Interviewer: The target is a STAS domain-containing protein from Glycomyces, possibly a single domain of it: MAAIDEGRRPSGAEAPPGLRDGPLRVSQTAGALPVLRASGAVDLNGHDDWGRALRTAPLHDGELHLDLTDLAFIDMRGITVLVDVAQRLPEGARIVVHRPPPCFGRMMEVLWPGGVEAITVKGDAP

The starting minibinder is: MTDDELRDMILDIVERLFRDDREEALRFVERNYRFALEERGFSPAKAFVVALLNYADYIEGYYEDAEAIIDVLLELLRRFDR

Predicted complex (target, then binder):
Amino acid sequence: MAAIDEGRRPSGAEAPPGLRDGPLRVSQTAGALPVLRASGAVDLNGHDDWGRALRTAPLHDGELHLDLTDLAFIDMRGITVLVDVAQRLPEGARIVVHRPPPCFGRMMEVLWPGGVEAITVKGDAP
Amino acid sequence: MTDDELRDMILDIVERLFRDDREEALRFVERNYRFALEERGFSPAKAFVVALLNYADYIEGYYEDAEAIIDVLLELLRRFDR
């Protein structure tokens, strides 16, 4: 029903690409269930920080919970880094990806059709 | 679809995506094209379309016709997976 053109013009339209999303920020939340949270964009300037955060995050009951609710964008290399980390996890361990941006699912399907066994995607918050 | 029709469709998409931020679009697309080609082993044609798709996602919500372009690029990608 809603016109695509009308409903797809968010208030951030004046900023150049790359500057609109801000730099990648990754942090681990405190609490009963530790969650790795990312915001901004995973792109050229963020790949090293992204990989480091993923490789050093602790597992909780064999799971790494990754909250992408505030991540605006992730590029092909960012997805590839995530998959590489997931595939190097101990047997039975996995990454649980919460609320990723639409580009995540599209690029995952292109790069790894059928998904990655060690990665679970959920539409709800951790 | 003929090769000529595919070429014309891709040229139209490129014109639309590169309209306002050409230098940034070229840097983004070239970087991701090389990654897809060299690290993922995609054919040159598939690598290019995937790089365009990733860029269209990058500008989605910033440019009004990006979502429609994404739909076309997804359709084109089905041709390479047959």

Designer: All the structures and binding outcomes here come from computation rather than measurement.

Interviewer: The first step is Leu77Met, in the binder's helix 4, where leucine grazes the target's Val110. What happens?

Designer: The prediction is about level. Methionine rests more fully against Val110, but that brings no clear benefit, and the starting design remains the reference, the best so far.

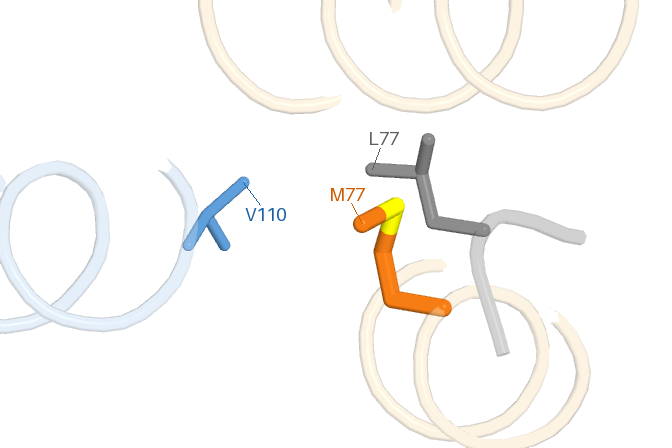
Leu77Met beside the target's Val110, with the old side chain gray, the new one orange and target residues blue. Throughout, dashed lines are the polar contacts of just the one model drawn; a bond that most other predictions lack is treated as absent in the text.

Interviewer: What about Glu67Arg? That helix 4 glutamate has no lasting contact with the target.

Designer: There is no real predicted change. The binder sits a little differently, but arginine finds no steady partner either, which probably explains why reversing the charge matters so little. Glu67 stays.

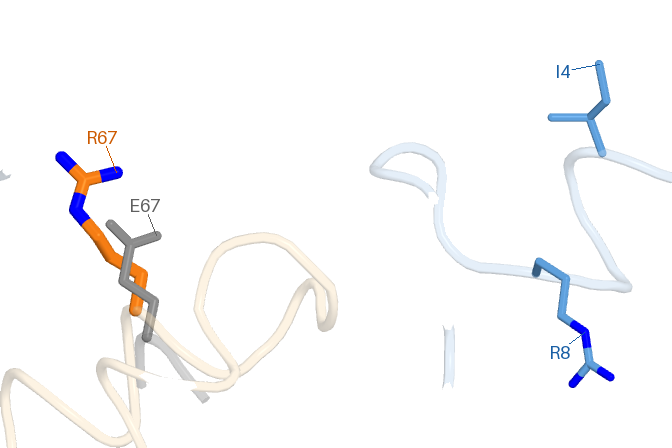
Glu67Arg with the target's Ile4 and Arg8.

Interviewer: In helix 3, Asp57 lies against the target's Phe73 and Cys103 and forms a salt bridge with its Arg106. How does Asp57Gln fare?

Designer: It comes out ahead in the prediction and becomes the reference. Glutamine keeps those neighbors, hydrogen-bonds to Arg106 and reaches the target's Met107, while the binder's Glu60 takes over the salt bridge. The binder's Val50 loses touch with Val110, and its Asn54 with Phe73. A longer, neutral side chain probably suits this partly nonpolar site, especially with another acid available for the arginine.

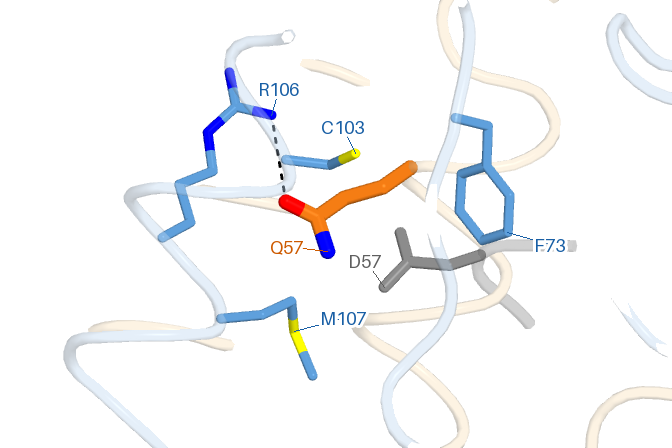
Asp57Gln among the target's Phe73, Cys103, Arg106 and Met107.

Interviewer: Next is Asp21Tyr, at a binder loop residue with no steady target partner in this reference.

Designer: That is a predicted loss, so aspartate stays. Tyrosine only brushes the target's Arg20. The ring may be too bulky for this loop, though the contacts don't settle the cause.

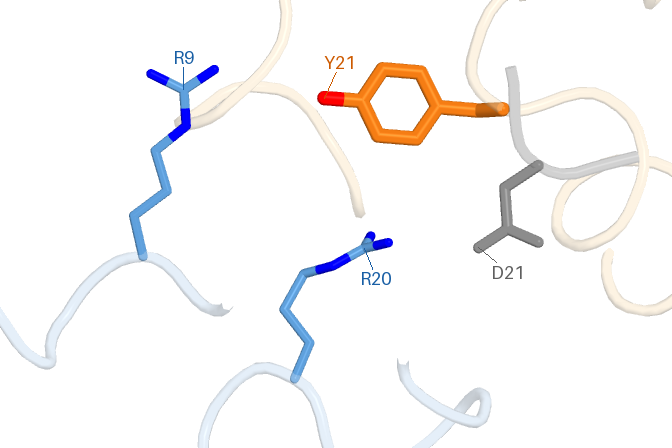
Asp21Tyr near the target's Arg9 and Arg20, with the old binder overlaid on the new pose.

Interviewer: Asn32, in the binder's helix 2, rests on the target's Met76. What does Asn32Leu do?

Designer: It draws level in the prediction and isn't kept. Leucine touches both Met76 and the target's Asp75, and the binder's Tyr58 meets the target's Pro17. A nonpolar side chain of similar size seems acceptable here without being an advantage.

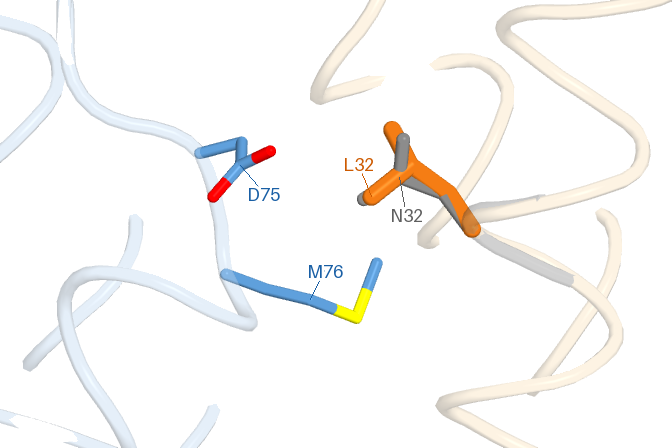
Asn32Leu by the target's Asp75 and Met76, with the old binder overlaid on the new pose.

Interviewer: And Arg31Asp, next door, where arginine leans on the target's Leu44?

Designer: Predicted binding is much the same, so the reference stands. Aspartate still meets Leu44, and the binder's Asp21 picks up the target's Pro17. The Leu44 contact apparently needs neither length nor positive charge.

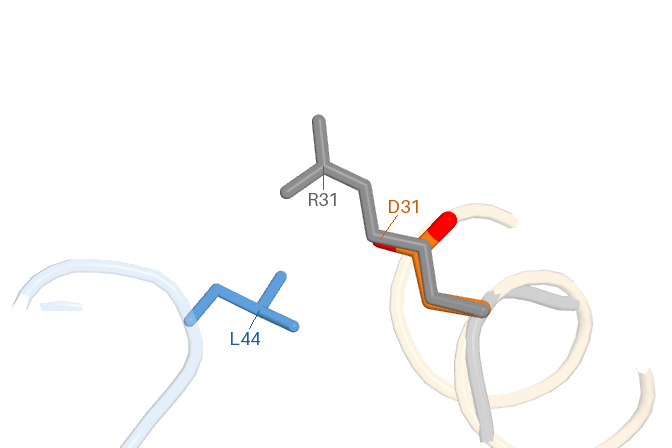
Arg31Asp beside the target's Leu44.

Interviewer: Leu74 in helix 4 lies against the target's Arg106. How does Leu74Lys compare?

Designer: It is a poorer predicted binder and is dropped. Lysine scarcely reaches Arg106. Leucine can cover the nonpolar stem of an arginine, whereas lysine probably gives up that fit and brings a like charge nearby.

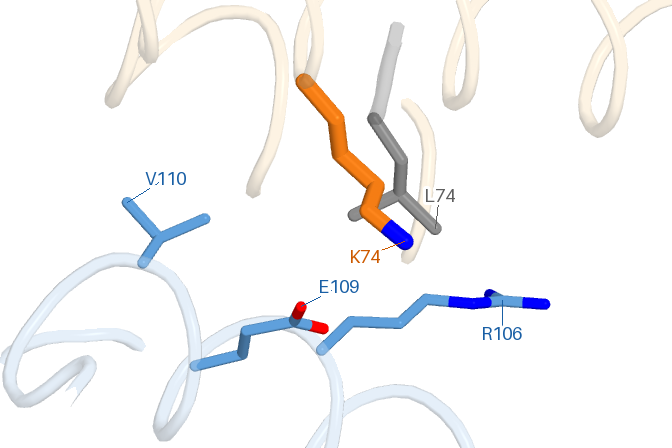
Leu74Lys with the target's Arg106, Glu109 and Val110.

Interviewer: Now Tyr62Arg, in helix 3. The binder's tyrosine rests against the target's Arg20.

Designer: The prediction hardly moves, and tyrosine stays. The new residue forms a backbone-to-backbone hydrogen bond with the target's Arg9, but also puts positive charge near Arg20. The two effects may offset each other, or both may be minor.

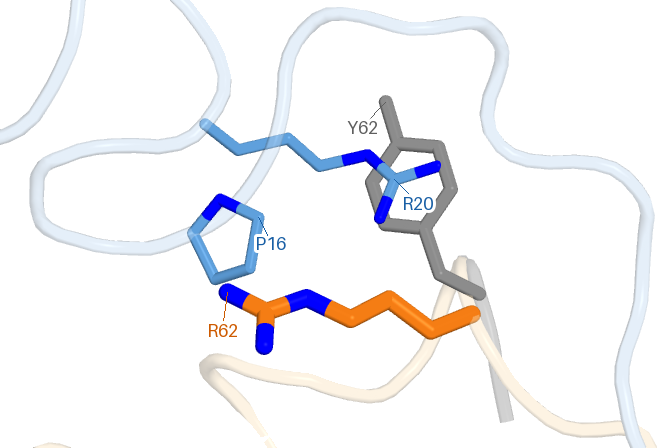
Tyr62Arg near the target's Pro16 and Arg20, with the old binder overlaid on the new pose.

Interviewer: What if that same tyrosine against Arg20 is shortened, with Tyr62Val?

Designer: The result is a predicted tie, leaving the reference as it is. Valine makes only glancing contact with Arg20, so the ring's contact there probably contributes little.

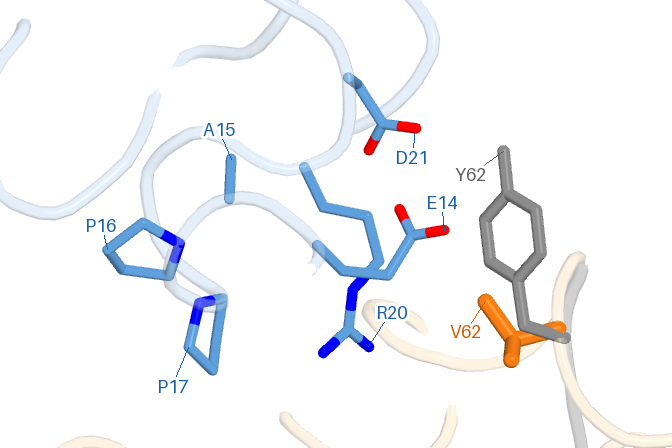
Tyr62Val facing the target's Glu14 to Pro17, Arg20 and Asp21.

Interviewer: Asn54 in helix 3 touches the target's Asp75 and Met107 and hydrogen-bonds to the backbone of its Met76. What comes of Asn54Met?

Designer: A predicted gain, and the new reference carries Asp57Gln/Asn54Met. The hydrogen bond goes, but methionine nestles against Phe73, Asp75, Met76 and Met107. The binder's Tyr58 and Ile59 also settle against the target's Pro17. A flexible, nonpolar side chain likely fills this largely hydrophobic site well enough to outweigh the lost bond.

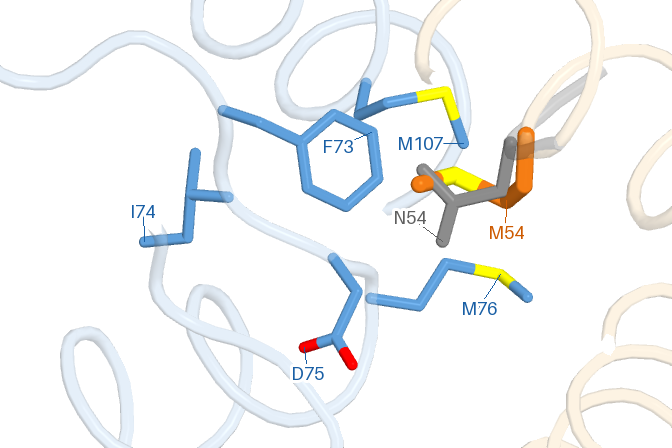
Asn54Met among the target's Phe73, Ile74, Asp75, Met76 and Met107.

Interviewer: The binder's Tyr58 now touches the target's Pro17, Gly18 and Phe73. It hydrogen-bonds to Gly18's backbone and, through its own backbone, to Arg20. What about Tyr58Lys?

Designer: It comes out even in the prediction and isn't adopted. Lysine keeps Phe73 and forms salt bridges with the target's Asp21 and Asp43, and the binder's Arg31 also pairs with Asp43. Meanwhile, the binder's Ile59 leaves Pro17 and its Tyr62 leaves Arg20. Charge pairing seems to compensate for the lost loop contacts.

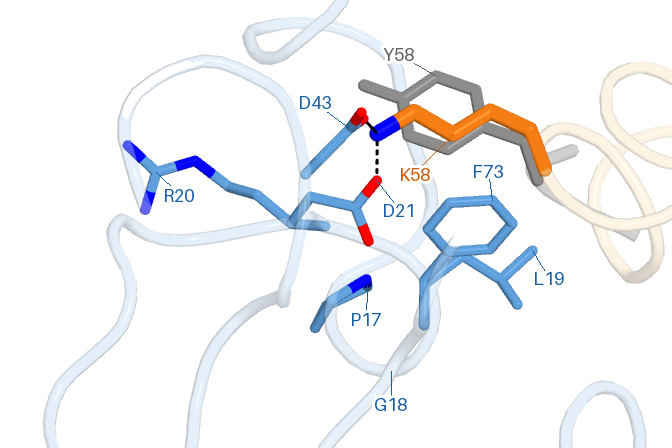
Tyr58Lys with the target's Pro17 to Asp21, Asp43 and Phe73.

Interviewer: Back to the binder's Asn32, still against the target's Met76. How does Asn32Glu do?

Designer: It falls far behind in the prediction and is discarded. Glutamate forms a salt bridge with the target's Arg77, but the binder adopts a different pose. Since asparagine and leucine are both tolerated, I suspect that a negative charge fits badly beside Met76 and the acidic Asp75.

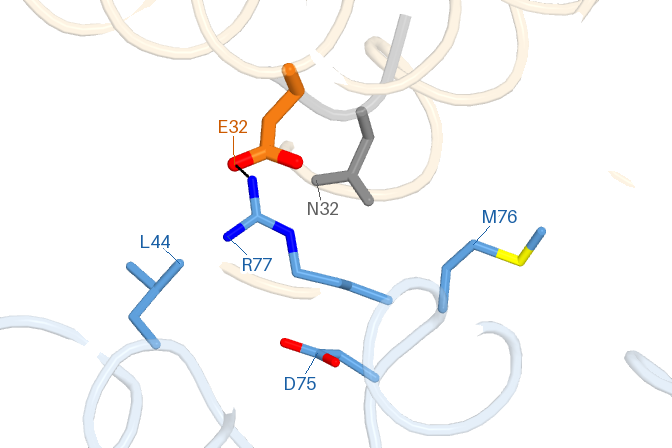
Asn32Glu with the target's Leu44, Asp75, Met76 and Arg77.

Interviewer: Val50 in helix 3 also touches the target's Met76. What follows from Val50Ala?

Designer: No clear predicted gain or loss, so valine stays. Alanine still meets Met76, and the binder's Ala36 joins it. The binder's Phe42 trades Leu111 for Val110, its Gln57 loses Met107, and its Tyr58 loses the hydrogen bond to Gly18. The interface seems to absorb the smaller side chain through local adjustments.

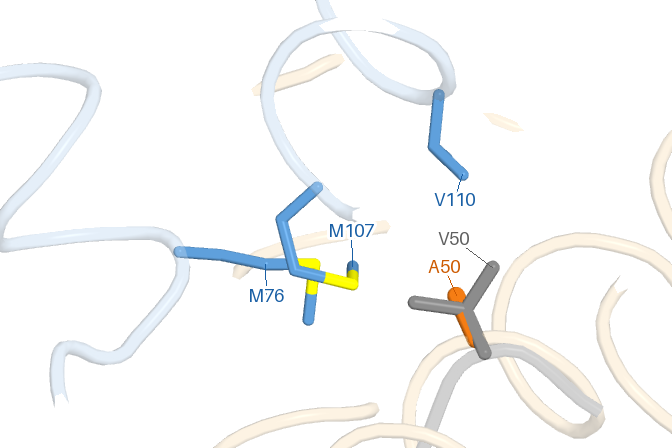
Val50Ala near the target's Met76, Met107 and Val110.

Interviewer: Then Asp20Ile, at a binder loop position without a lasting target contact?

Designer: Predicted binding is essentially unchanged, and aspartate is retained. Isoleucine finds no partner either, and the binder's Ile59 slips off the target's Pro17. This position probably lies outside the working interface.

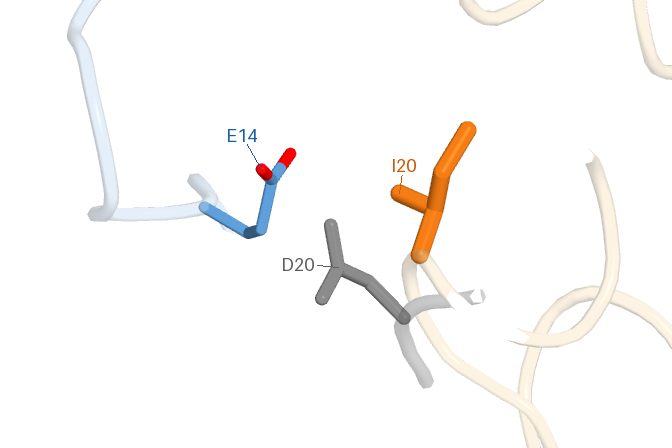
Asp20Ile with the target's Glu14.

Interviewer: The binder's Tyr62 still rests on the target's Arg20. How about Tyr62Lys?

Designer: It is neither a better nor a poorer predicted binder, so the reference holds. Lysine touches the target's Pro17 instead, the binder moves somewhat, and its Tyr58 loses the hydrogen bond to Gly18. With arginine and valine also tolerated, position 62 looks permissive.

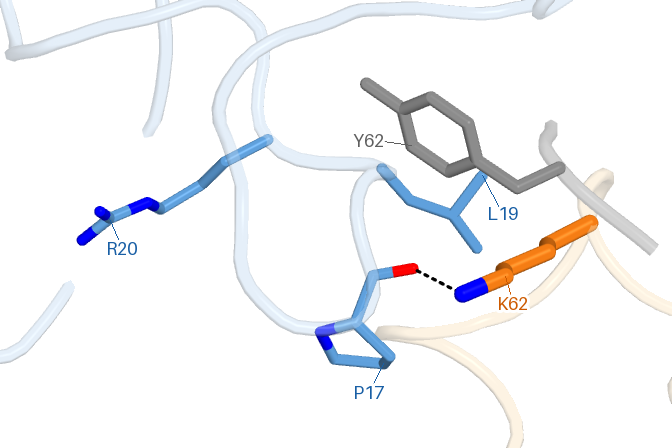
Tyr62Lys near the target's Pro17, Leu19 and Arg20.

Interviewer: In this reference, the binder's Asp21 touches the target's Pro16. What does Asp21Asn change?

Designer: Very little in the prediction, and it isn't carried forward. Asparagine just skims the target's Pro17. The charge appears dispensable, which suggests that tyrosine's earlier loss had more to do with bulk.

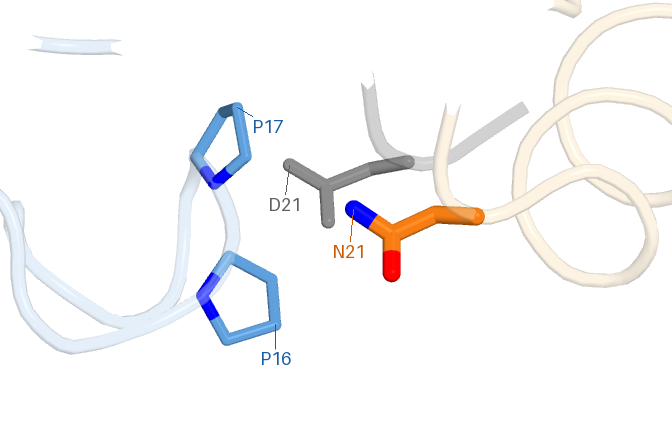
Asp21Asn beside the target's Pro16 and Pro17.

Interviewer: Consider Tyr58Arg, replacing the tyrosine that contacts the target's Pro17, Gly18, Arg20 and Phe73.

Designer: The two are about equal in the prediction, and tyrosine remains. Arginine preserves the Phe73 contact and the hydrogen bond to Gly18's backbone, and adds a salt bridge to the target's Asp21. As with lysine, a long basic side chain seems able to stand in for the ring.

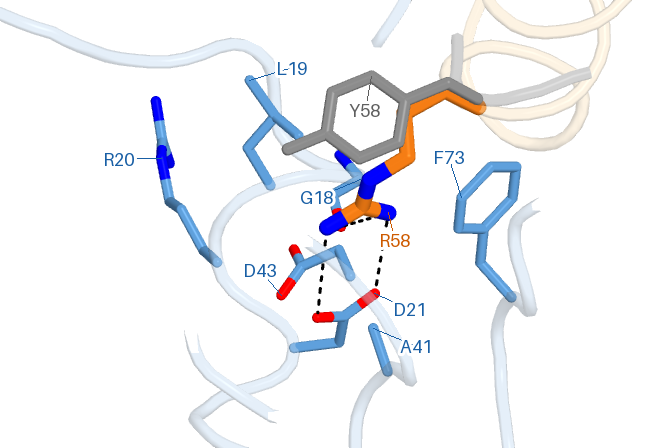
Tyr58Arg with the target's Gly18 to Asp21, Ala41, Asp43 and Phe73.

Interviewer: Glu39 in the binder's helix 2 only lightly touches the target's Arg77. What happens with Glu39Ala?

Designer: That brings a large predicted loss, so glutamate stays. Alanine has no steady target contact, and the binder repositions: its Ala36 meets Met76, its Tyr62 meets Pro16, and its Ile59 leaves Pro17. These contacts don't explain so big a drop. Glutamate may help orient the binder through attraction to Arg77, or support the binder's own fold.

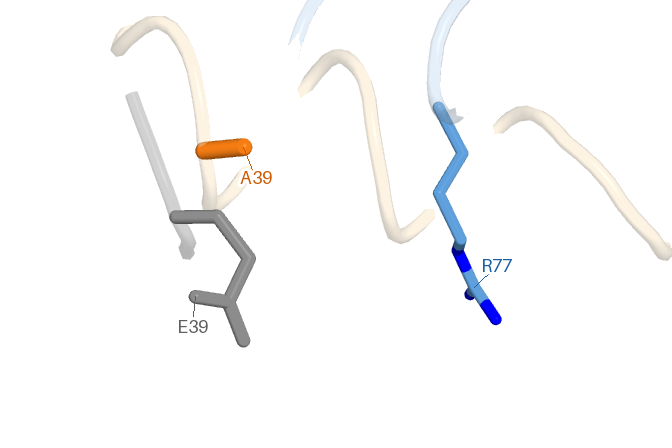
Glu39Ala beside the target's Arg77.

Interviewer: Which design is best overall?

Designer: The one with Asn54Met/Asp57Gln, a far better predicted binder than the start, with a confidently modelled interface: MTDDELRDMILDIVERLFRDDREEALRFVERNYRFALEERGFSPAKAFVVALLMYAQYIEGYYEDAEAIIDVLLELLRRFDR

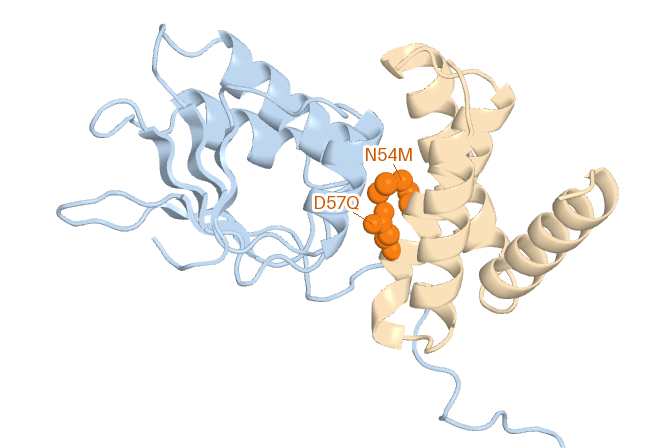
The final complex, with the target pale blue, the binder pale orange and the side chains that differ from the start as orange spheres.

Interviewer: So what does this target want from a binder?

Designer: The predictions favor nonpolar cover for the target's Phe73, Met76 and Met107, led by a flexible methionine at binder position 54. In the model, the binder's Phe28, Phe35 and Leu53 surround that patch, while its Arg40 and Phe42 meet the target's Leu111, though no step tests those residues. At the target's Arg106, the favored arrangement is a neutral hydrogen-bonding glutamine at 57, Glu60 for the salt bridge, and leucine at 74.

The predictions also favor keeping Glu39 near the target's Arg77, an uncharged residue at 32, and a small polar one at 21. Position 58 accepts tyrosine or a long basic side chain that reaches Phe73, and binder positions 20, 31, 50, 62, 67 and 77 tolerate the substitutions tried. The ones to avoid are glutamate at 32 and alanine at 39 above all, then lysine at 74 and tyrosine at 21.